# Substitutions in a minibinder against TBCC domain-containing protein 1

The target was TBCC domain-containing protein 1 from Pleocyemata, possibly a single domain of it.

Target sequence: MYICELVDGLTAHMGDDTAPCDLKIRRCSKSNIYILQPIRNAVIHKCHDTRIVLGPVSGRIRLSECRNTTLVCAARSVVIADCRGLIVHTLTPQRPILVGGRTQGVTLAPLNIHYPRLKHHMAKAQLQSHINMWNRPLHLECGRIREVRFQLPS

Starting minibinder: MREYFDENGRLLTRRERRRRAREAERLERRPARERGERFLNSIAIEENGELYFVFIFERPDGSAVQIRVRAAASAR

Folding the sequences together gives this model.
Amino acid sequence: MYICELVDGLTAHMGDDTAPCDLKIRRCSKSNIYILQPIRNAVIHKCHDTRIVLGPVSGRIRLSECRNTTLVCAARSVVIADCRGLIVHTLTPQRPILVGGRTQGVTLAPLNIHYPRLKHHMAKAQLQSHINMWNRPLHLECGRIREVRFQLPS
Amino acid sequence: MREYFDENGRLLTRRERRRRAREAERLERRPARERGERFLNSIAIEENGELYFVFIFERPDGSAVQIRVRAAASAR
């Protein structure tokens, strides 16, 4: 599923009998996005001023270069790269990963939604509700080894 | 989820939350049917110590609309 360049809009997708799908959301702004179905992997890139509410992600969700954006989803793995002013409400059994020197103003919080099929979708995504590492982020610096100069004594 | 209390200070149990959500849903679905809109889903959201219900409908042209309703319940 691909959602691209939605501006000042609302989109909603619902599914009960679908297999988990991959999801890409790119360059959306001033929008509300509801994808309430099982998801395998998700990529959210260059979104701003947008609210994104997803069904459970059985794999990884990666947000990159987003700003002033809210994400709500349960996921096995959450990666946040170079985002500013991001709010993430999640239920995740793995430590959220924050990457990049431009990442700033990230707020992490526990999952704050319910909808009737949520438990069913959690089961399809093989996610359990009793393990939540939302408050244990891991900060990774994606840097290169800086040039090291050696001076030889002769 | 946090504990939420109504205007009279009574605790909203999970059963009470579901009942209130269904009632609010019924109240919103009636006028939506009159507009030709199809009910898609309901979501309970906890934000800033408040409980909200969000109902999502589909217009005849396939576009979506949302209605956000305060549940008149606050966390303590």
């Amino acid at each position: 599923m691909y959602i691209c360049e939605l501006v000042d809009g609302l989109t909603a997708h619902m599914g009960d009998d679908t297999a988990p799908c991959d999801l890409k959301i790119r360059r959306c702004s001033k929008s509300n996005i509801y994808i309430l179905q099982p998801i395998r992997n998700a990529v959210i890139h260059k979104c701003h001023d947008t609210r994104i509410v997803l069904g459970p992600v059985s794999g990884r969700i990666r947000l990159s270069e987003c700003r002033n954006t809210t994400l709500v989803c349960a996921a096995r793995s959450v990666v946040i790269a170079d985002c500013r002013g991001l709010i993430v409400h999640t239920l995740t059994p793995q430590r959220p990963i924050l990457v990049g020197g431009r990442t700033q103003g990230v707020t992490l919080a526990p999952l704050n939604i319910h909808y009737p099929r949520l438990k069913h979708h959690m089961a399809k995504a093989q996610l359990q509700s009793h393990i939540n590492m939302w408050n244990r982020p891991l900060h990774l610096e994606c840097g290169r080894i800086r040039e090291v100069r050696f001076q030889l004594p002769s | 989820m946090r504990e939420y209390f109504d205007e009279n200070g009574r605790l909203l149990t999970r059963r009470e939350r579901r009942r209130r959500a269904r009632e609010a849903e019924r109240l919103e679905r009636r006028p939506a049917r009159e507009r030709g809109e199809r009910f898609l889903n309901s979501i309970a959201i906890e934000e800033n110590g408040e409980l909200y219900f969000v109902f999502i409908f589909e217009r005849p042209d396939g576009s979506a609309v949302q209605i956000r309703v305060r549940a008149a319940a606050s966390a303590r």

All structures and binding outcomes described here were computed, and none was measured.

Step 1. M1I/I45V/A64L altered the binder's N-terminal residue, which lay against target I113 and H114, and two strand residues: I45 met target I113, and A64 met target L10. Modeling suggested looser binding than for the starting design, which remained the current lead. The variant could not be placed reliably, leaving the responsible substitution unclear.

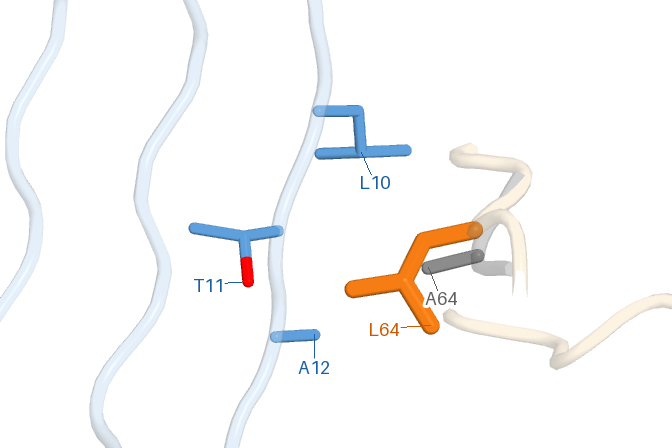
A64L overlaid on the earlier pose near target L10, T11 and A12, with the old side chain gray, the new orange and target residues blue. Dashes in these pictures mark polar contacts in a single prediction; only those that persist from model to model count as bonds in the text.

Step 2. In L11F/P31Y/E46D/V65R, loop residue L11 and helix residue P31 had lacked lasting contacts. E46, in the first strand, had hydrogen-bonded to the target's N112 backbone, and V65 had grazed target L10. The variant was expected to bind far more tightly and became the current lead. D46 kept the bonds, F11 brushed target N112 and H114, Y31 stayed clear and R65 still grazed target L10. The binder shifted, bringing its F5 against target L111 and hydrogen-bonding its R20 and N48 to target H114 and Q151. This broader attachment may explain the gain.

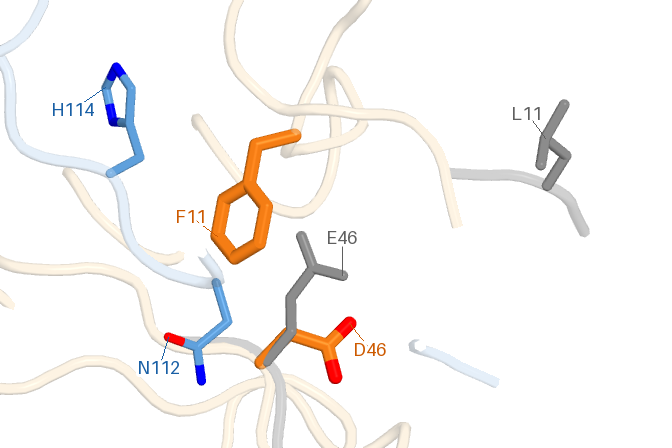
E46D and L11F with target N112 and H114.

Step 3. Y4R/N41D/A44Y changed a loop tyrosine that had no regular target partner, and two first-strand residues: N41 rested on target M14, L36 and Y115, while A44 paired backbones with target H114. The variant was judged far less able to bind and was dropped. No dependable complex emerged. A bulky tyrosine may have disturbed the backbone pairing, though this was not isolated.

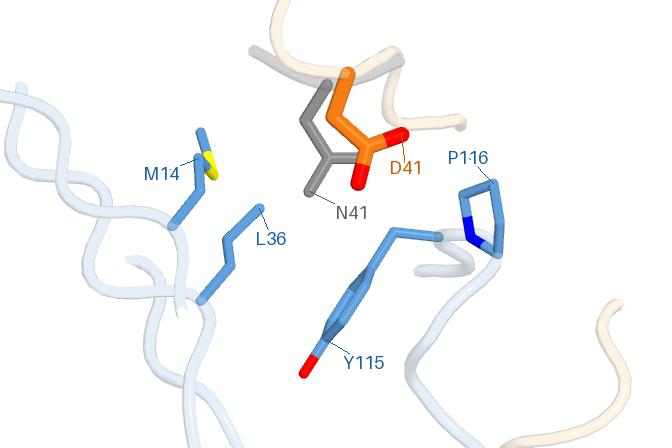
N41D with target M14, L36, Y115 and P116.

Step 4. R20D/N41L/G49L/V54Y replaced helix residue R20, hydrogen-bonded to target H114, along with N41 on the M14 patch. Loop residue G49 and second-strand V54 had skimmed target S154 and Y34, respectively. The model indicated looser binding, so the current lead stood. L41 reached target A12 and H13, L49 met S154 and Y54 hydrogen-bonded to R51. However, the binder shifted, losing its bonds to target H114 from position 20 and to Q151, and its L40 and I56 left target M14. The new contacts apparently did not compensate.

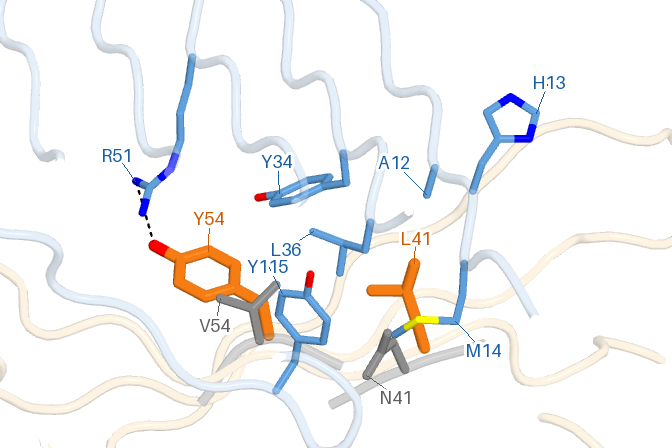
N41L and V54Y with target A12, H13, M14, Y34, L36 and R51.

Step 5. I43V/E47K/R65I involved three strand residues. I43 sat against target Y34, L36 and I113, E47 formed a salt bridge with target R51, and R65 grazed target L10. Much weaker binding was predicted, and the variant was discarded. Its position on the target was uncertain. Plausibly, valine underfilled the hydrophobic patch while lysine faced a like charge.

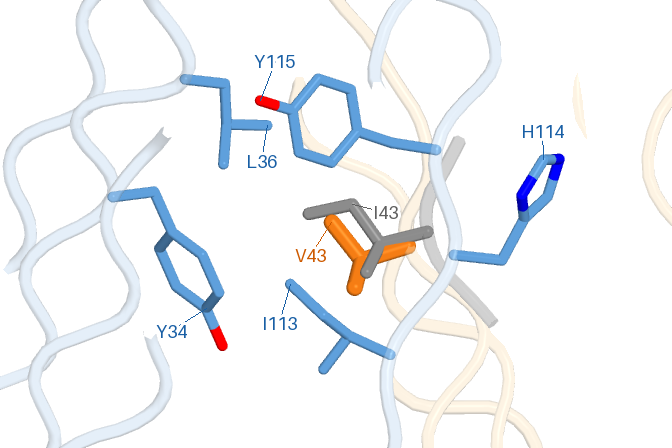
I43V with target Y34, L36 and I113.

Step 6. Y4F/F11L/N41Q/R65V changed the uninvolved Y4 and the M14-facing N41, and reversed two earlier substitutions whose residues lightly met target N112 and H114 (F11) and L10 (R65). The variant was thought less able to bind and was not kept. F4 reached target H114 and Q41 preserved the old contacts, but L11 disengaged. The binder also moved, separating its F5, R20 and L40 from target L111, H114 and M14, which may account for the decline.

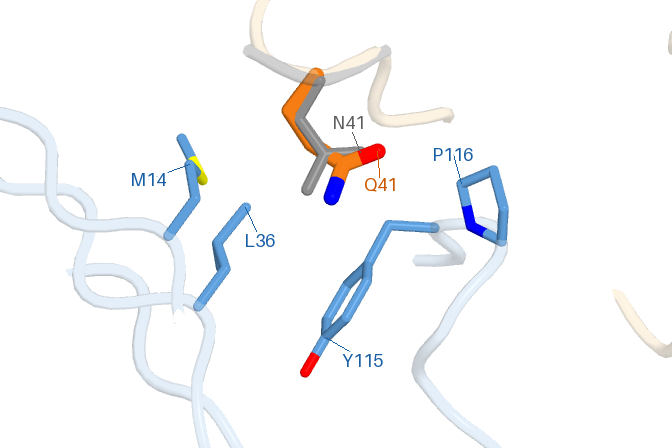
N41Q with target M14, L36, Y115 and P116.

Step 7. F5S/I43L replaced a loop phenylalanine lying on target L111 and L118, and the isoleucine on the Y34 patch. Modeled binding was about unchanged, and the current lead was retained. S5 lost those contacts, while L43 held target Y34 and L36 but not I113. The ring therefore seemed dispensable here, and leucine an adequate hydrophobic substitute.

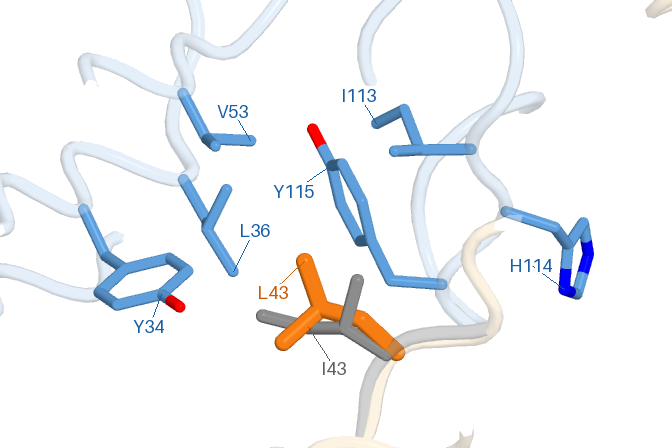
I43L with target Y34, L36 and I113.

Step 8. L40F/A64L enlarged two strand residues that touched target M14 and L10, respectively. The variant was expected to bind less tightly and was set aside. F40 added target A12 and H13, and L64 added T11 and A12, but binder I56 exchanged target M14 for A12. The extra bulk may have compromised an existing fit.

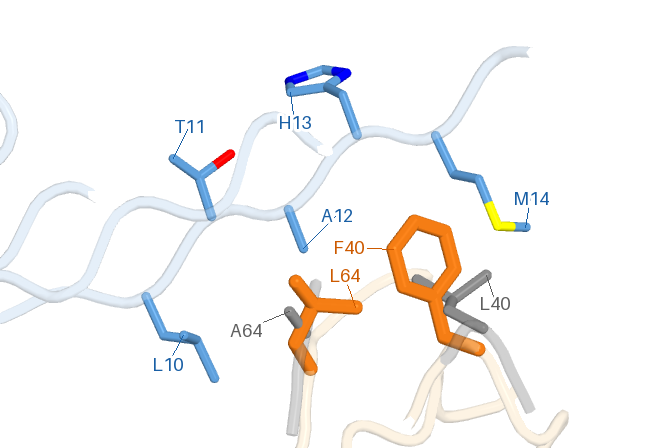
A64L and L40F with target L10 through M14.

Step 9. Y4R/E16D altered a loop residue and a helix residue, neither in sustained contact with the target. The variant was judged better able to bind and became the current lead. Neither new side chain engaged the target, so contacts did not explain the improvement.

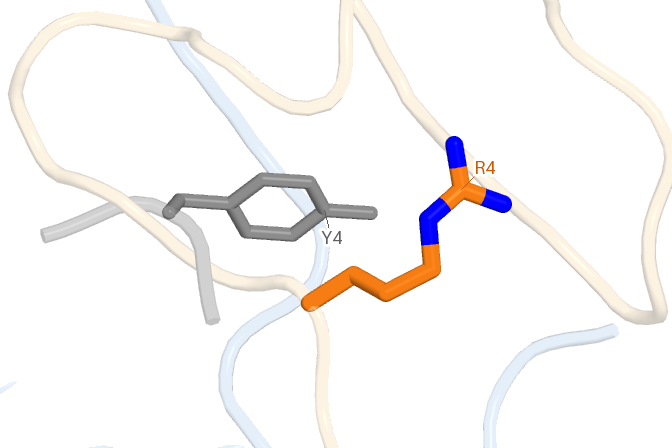
Y4R, with the old binder overlaid on the new pose and no target residue close enough to draw.

Step 10. S42A/I43T changed first-strand neighbors: S42 brushed target H114, Y115 and P116, and I43 covered Y34, L36 and I113. Modeling pointed to much looser binding, and the current lead stood. No convincing arrangement was found. Small, polar threonine probably suited the hydrophobic patch poorly, although S42A may have contributed.

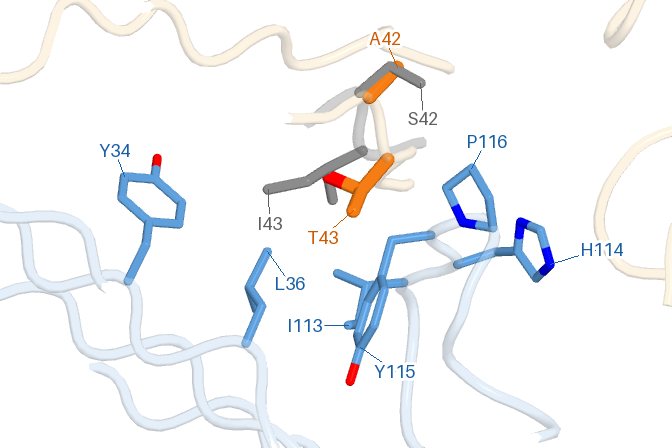
I43T and S42A overlaid on the earlier pose near target Y34, L36 and I113 through P116.

Step 11. A44V/D46N altered the two strand residues that paired backbones with target H114 and N112. The variant was predicted to bind less tightly and was dropped. Both pairings survived, but binder R20 lost its bond to the H114 backbone, and binder R68 approached target R51. Removing an acid near these positive charges may have been unfavorable, as may branching at position 44.

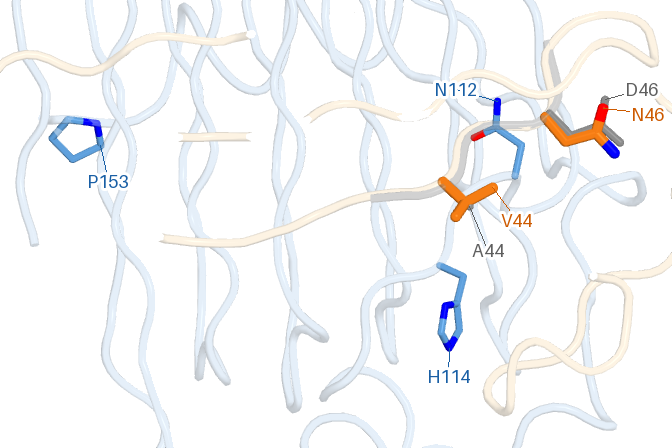
A44V and D46N with target N112, H114 and P153.

Step 12. R20P/I43M/I45E replaced the helix arginine bonded to target H114 and two strand isoleucines that shared target I113, with I43 also covering Y34 and L36. The variant was thought far less able to bind and was discarded. It had no trustworthy docked structure. Proline could have distorted the helix, and glutamate put a charge against a nonpolar surface.

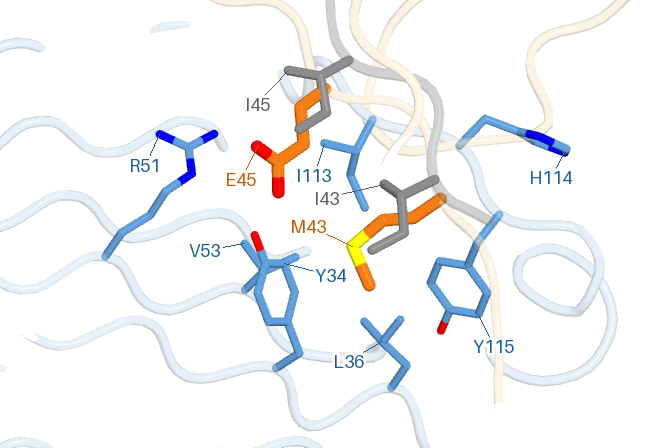
I43M and I45E overlaid on the earlier pose near target Y34, L36, R51 and I113.

Step 13. N41D/D46E changed the asparagine on target M14 and L36 and the aspartate paired with target N112. The model suggested looser binding, leaving the current lead in place. D41 kept its contacts and gained a salt bridge to target R117, while E46 preserved the pairing. Contacts alone did not explain the loss, though a charge beside hydrophobic residues can be costly to desolvate.

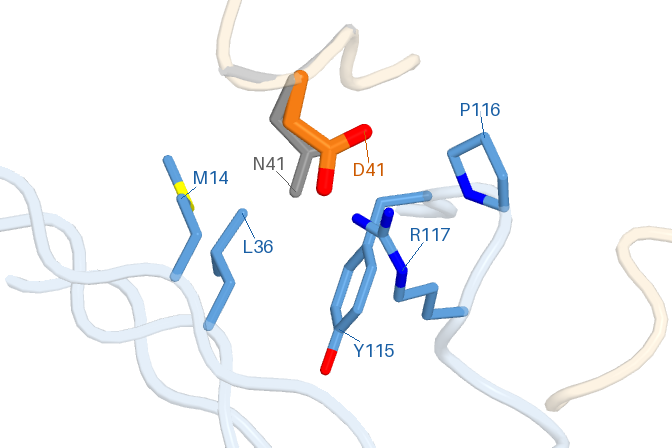
N41D with target M14, L36 and R117.

Step 14. E3D/E7Q altered two loop glutamates. E3 hydrogen-bonded to target W134, while E7 lay along target L118 and K119 and bonded to S129. The variant was expected to bind about as well and was not adopted. D3 disengaged, Q7 only skimmed S129, and binder F11 settled against target N112. The lost bonds, probably exposed to water, seemed to matter little.

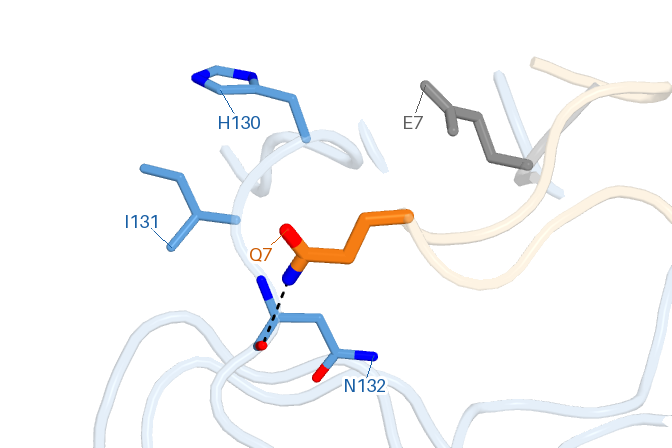
E7Q near target H130, I131 and N132, with the old binder overlaid on the new pose.

Step 15. R10L/L12V/A64V changed the unengaged loop residue R10, its neighbor L12 on target H114, and third-strand A64 on target L10. The variant was judged better able to bind and became the current lead. Binder L10 paired backbones with target L111 and lay against N112 and I113. V12 kept target H114, V64 added T11 and A12, and binder F5 reached target P153. Added nonpolar contact probably helped. Leucine at 64 had reached the same residues in step 8, so coverage alone was evidently insufficient.

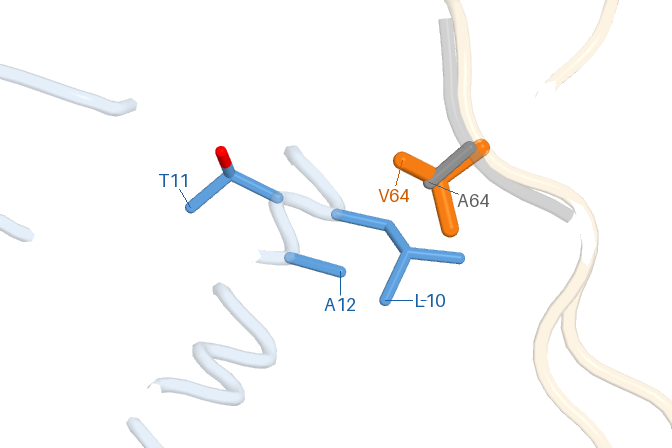
A64V with target L10, T11 and A12.

Step 16. I45L/Q66G replaced the isoleucine on target I113 and a third-strand glutamine that lay against and hydrogen-bonded to target Y34. Modeling indicated looser binding, and the variant was dropped. L45 added target N112, but G66 lost Y34, and binder R68 neared the like-charged target R51. Glycine probably cost both a polar anchor and some strand stability.

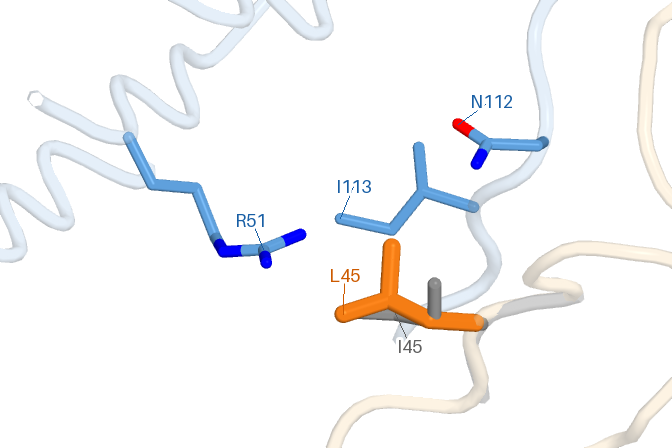
I45L with target R51, N112 and I113.

Step 17. L10R/D46E/V64A/Q66A changed binder L10 (on target L111 through I113), D46 (paired with N112), V64 (on target L10 through A12) and Q66 (bonded to Y34). Much weaker binding was predicted, and the current lead stood. E46 kept its pairing, but R10 disengaged, both alanines met only target L10, and binder V12 left target H114. Simultaneous losses in the loop and sheet likely explained the large decline.

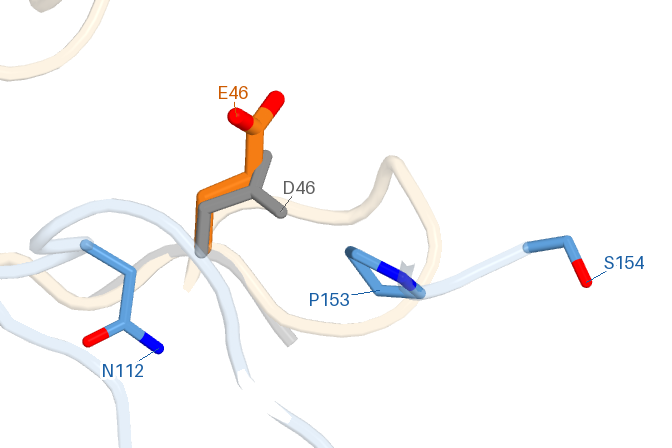
D46E with target N112, P153 and S154.

Step 18. N8D/R20L/F39L altered a loop asparagine brushing target L91 and S129, the helix arginine bonded to target H114, and a strand phenylalanine away from the interface. The variant was thought better able to bind and became the current lead. D8 formed a salt bridge with target K119 and a backbone hydrogen bond to S129. Binder L10 gave up its pairing with target L111 to lie against K119, M122 and S129. L20 only grazed H114, and L39 stayed clear. The loop's new attachment may have outweighed the lost arginine bonds.

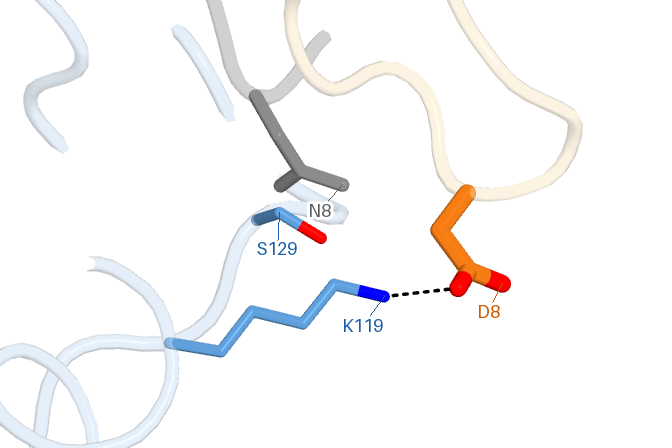
N8D with target K119 and S129, with the old binder overlaid on the new pose.

This design, carrying the substitutions of steps 2, 9, 15 and 18, was the best overall and was predicted to bind far more tightly than the starting minibinder.

Final sequence: MRERFDEDGLFVTRRDRRRLAREAERLERRYARERGERLLNSIAIDENGELYFVFIFERPDGSVRQIRVRAAASAR

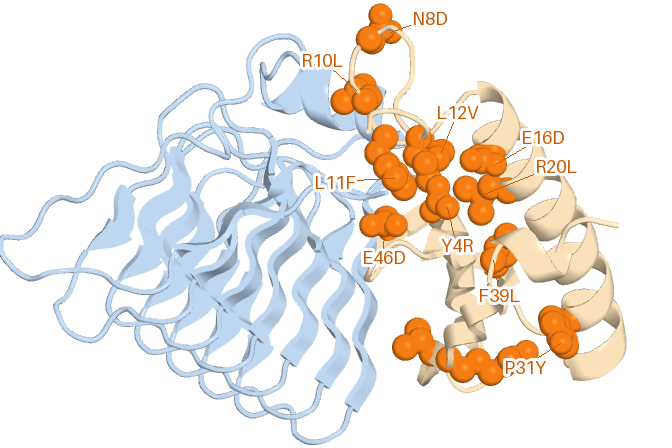
The final complex, with the target pale blue, the binder pale orange and side chains differing from the start as orange spheres.

The predictions favored a binder strand paired with target N112 and H114, with alanine at 44 and aspartate at 46. Its side chains supplied a substantial aliphatic group at 43 for target Y34, L36 and I113, a hydrophobic residue at 45, and an acid at 47 for target R51. Binder L40, N41 and I56 covered target M14, compact V64 covered target L10 through A12, and Q66 hydrogen-bonded to target Y34. In the loop, the favored design set acids at 6 and 8 against target K119, leucine at 10 against K119 and M122, and nonpolar residues at 11 and 12 along N112 through H114.

Variants with smaller or polar residues at 43, extra bulk at 40 or 44, leucine at 64, any tested replacement of N41, charge at 45, lysine at 47 or a truncated Q66 were predicted to bind less well. Because substitutions always came in groups, each of these preferences remained an inference.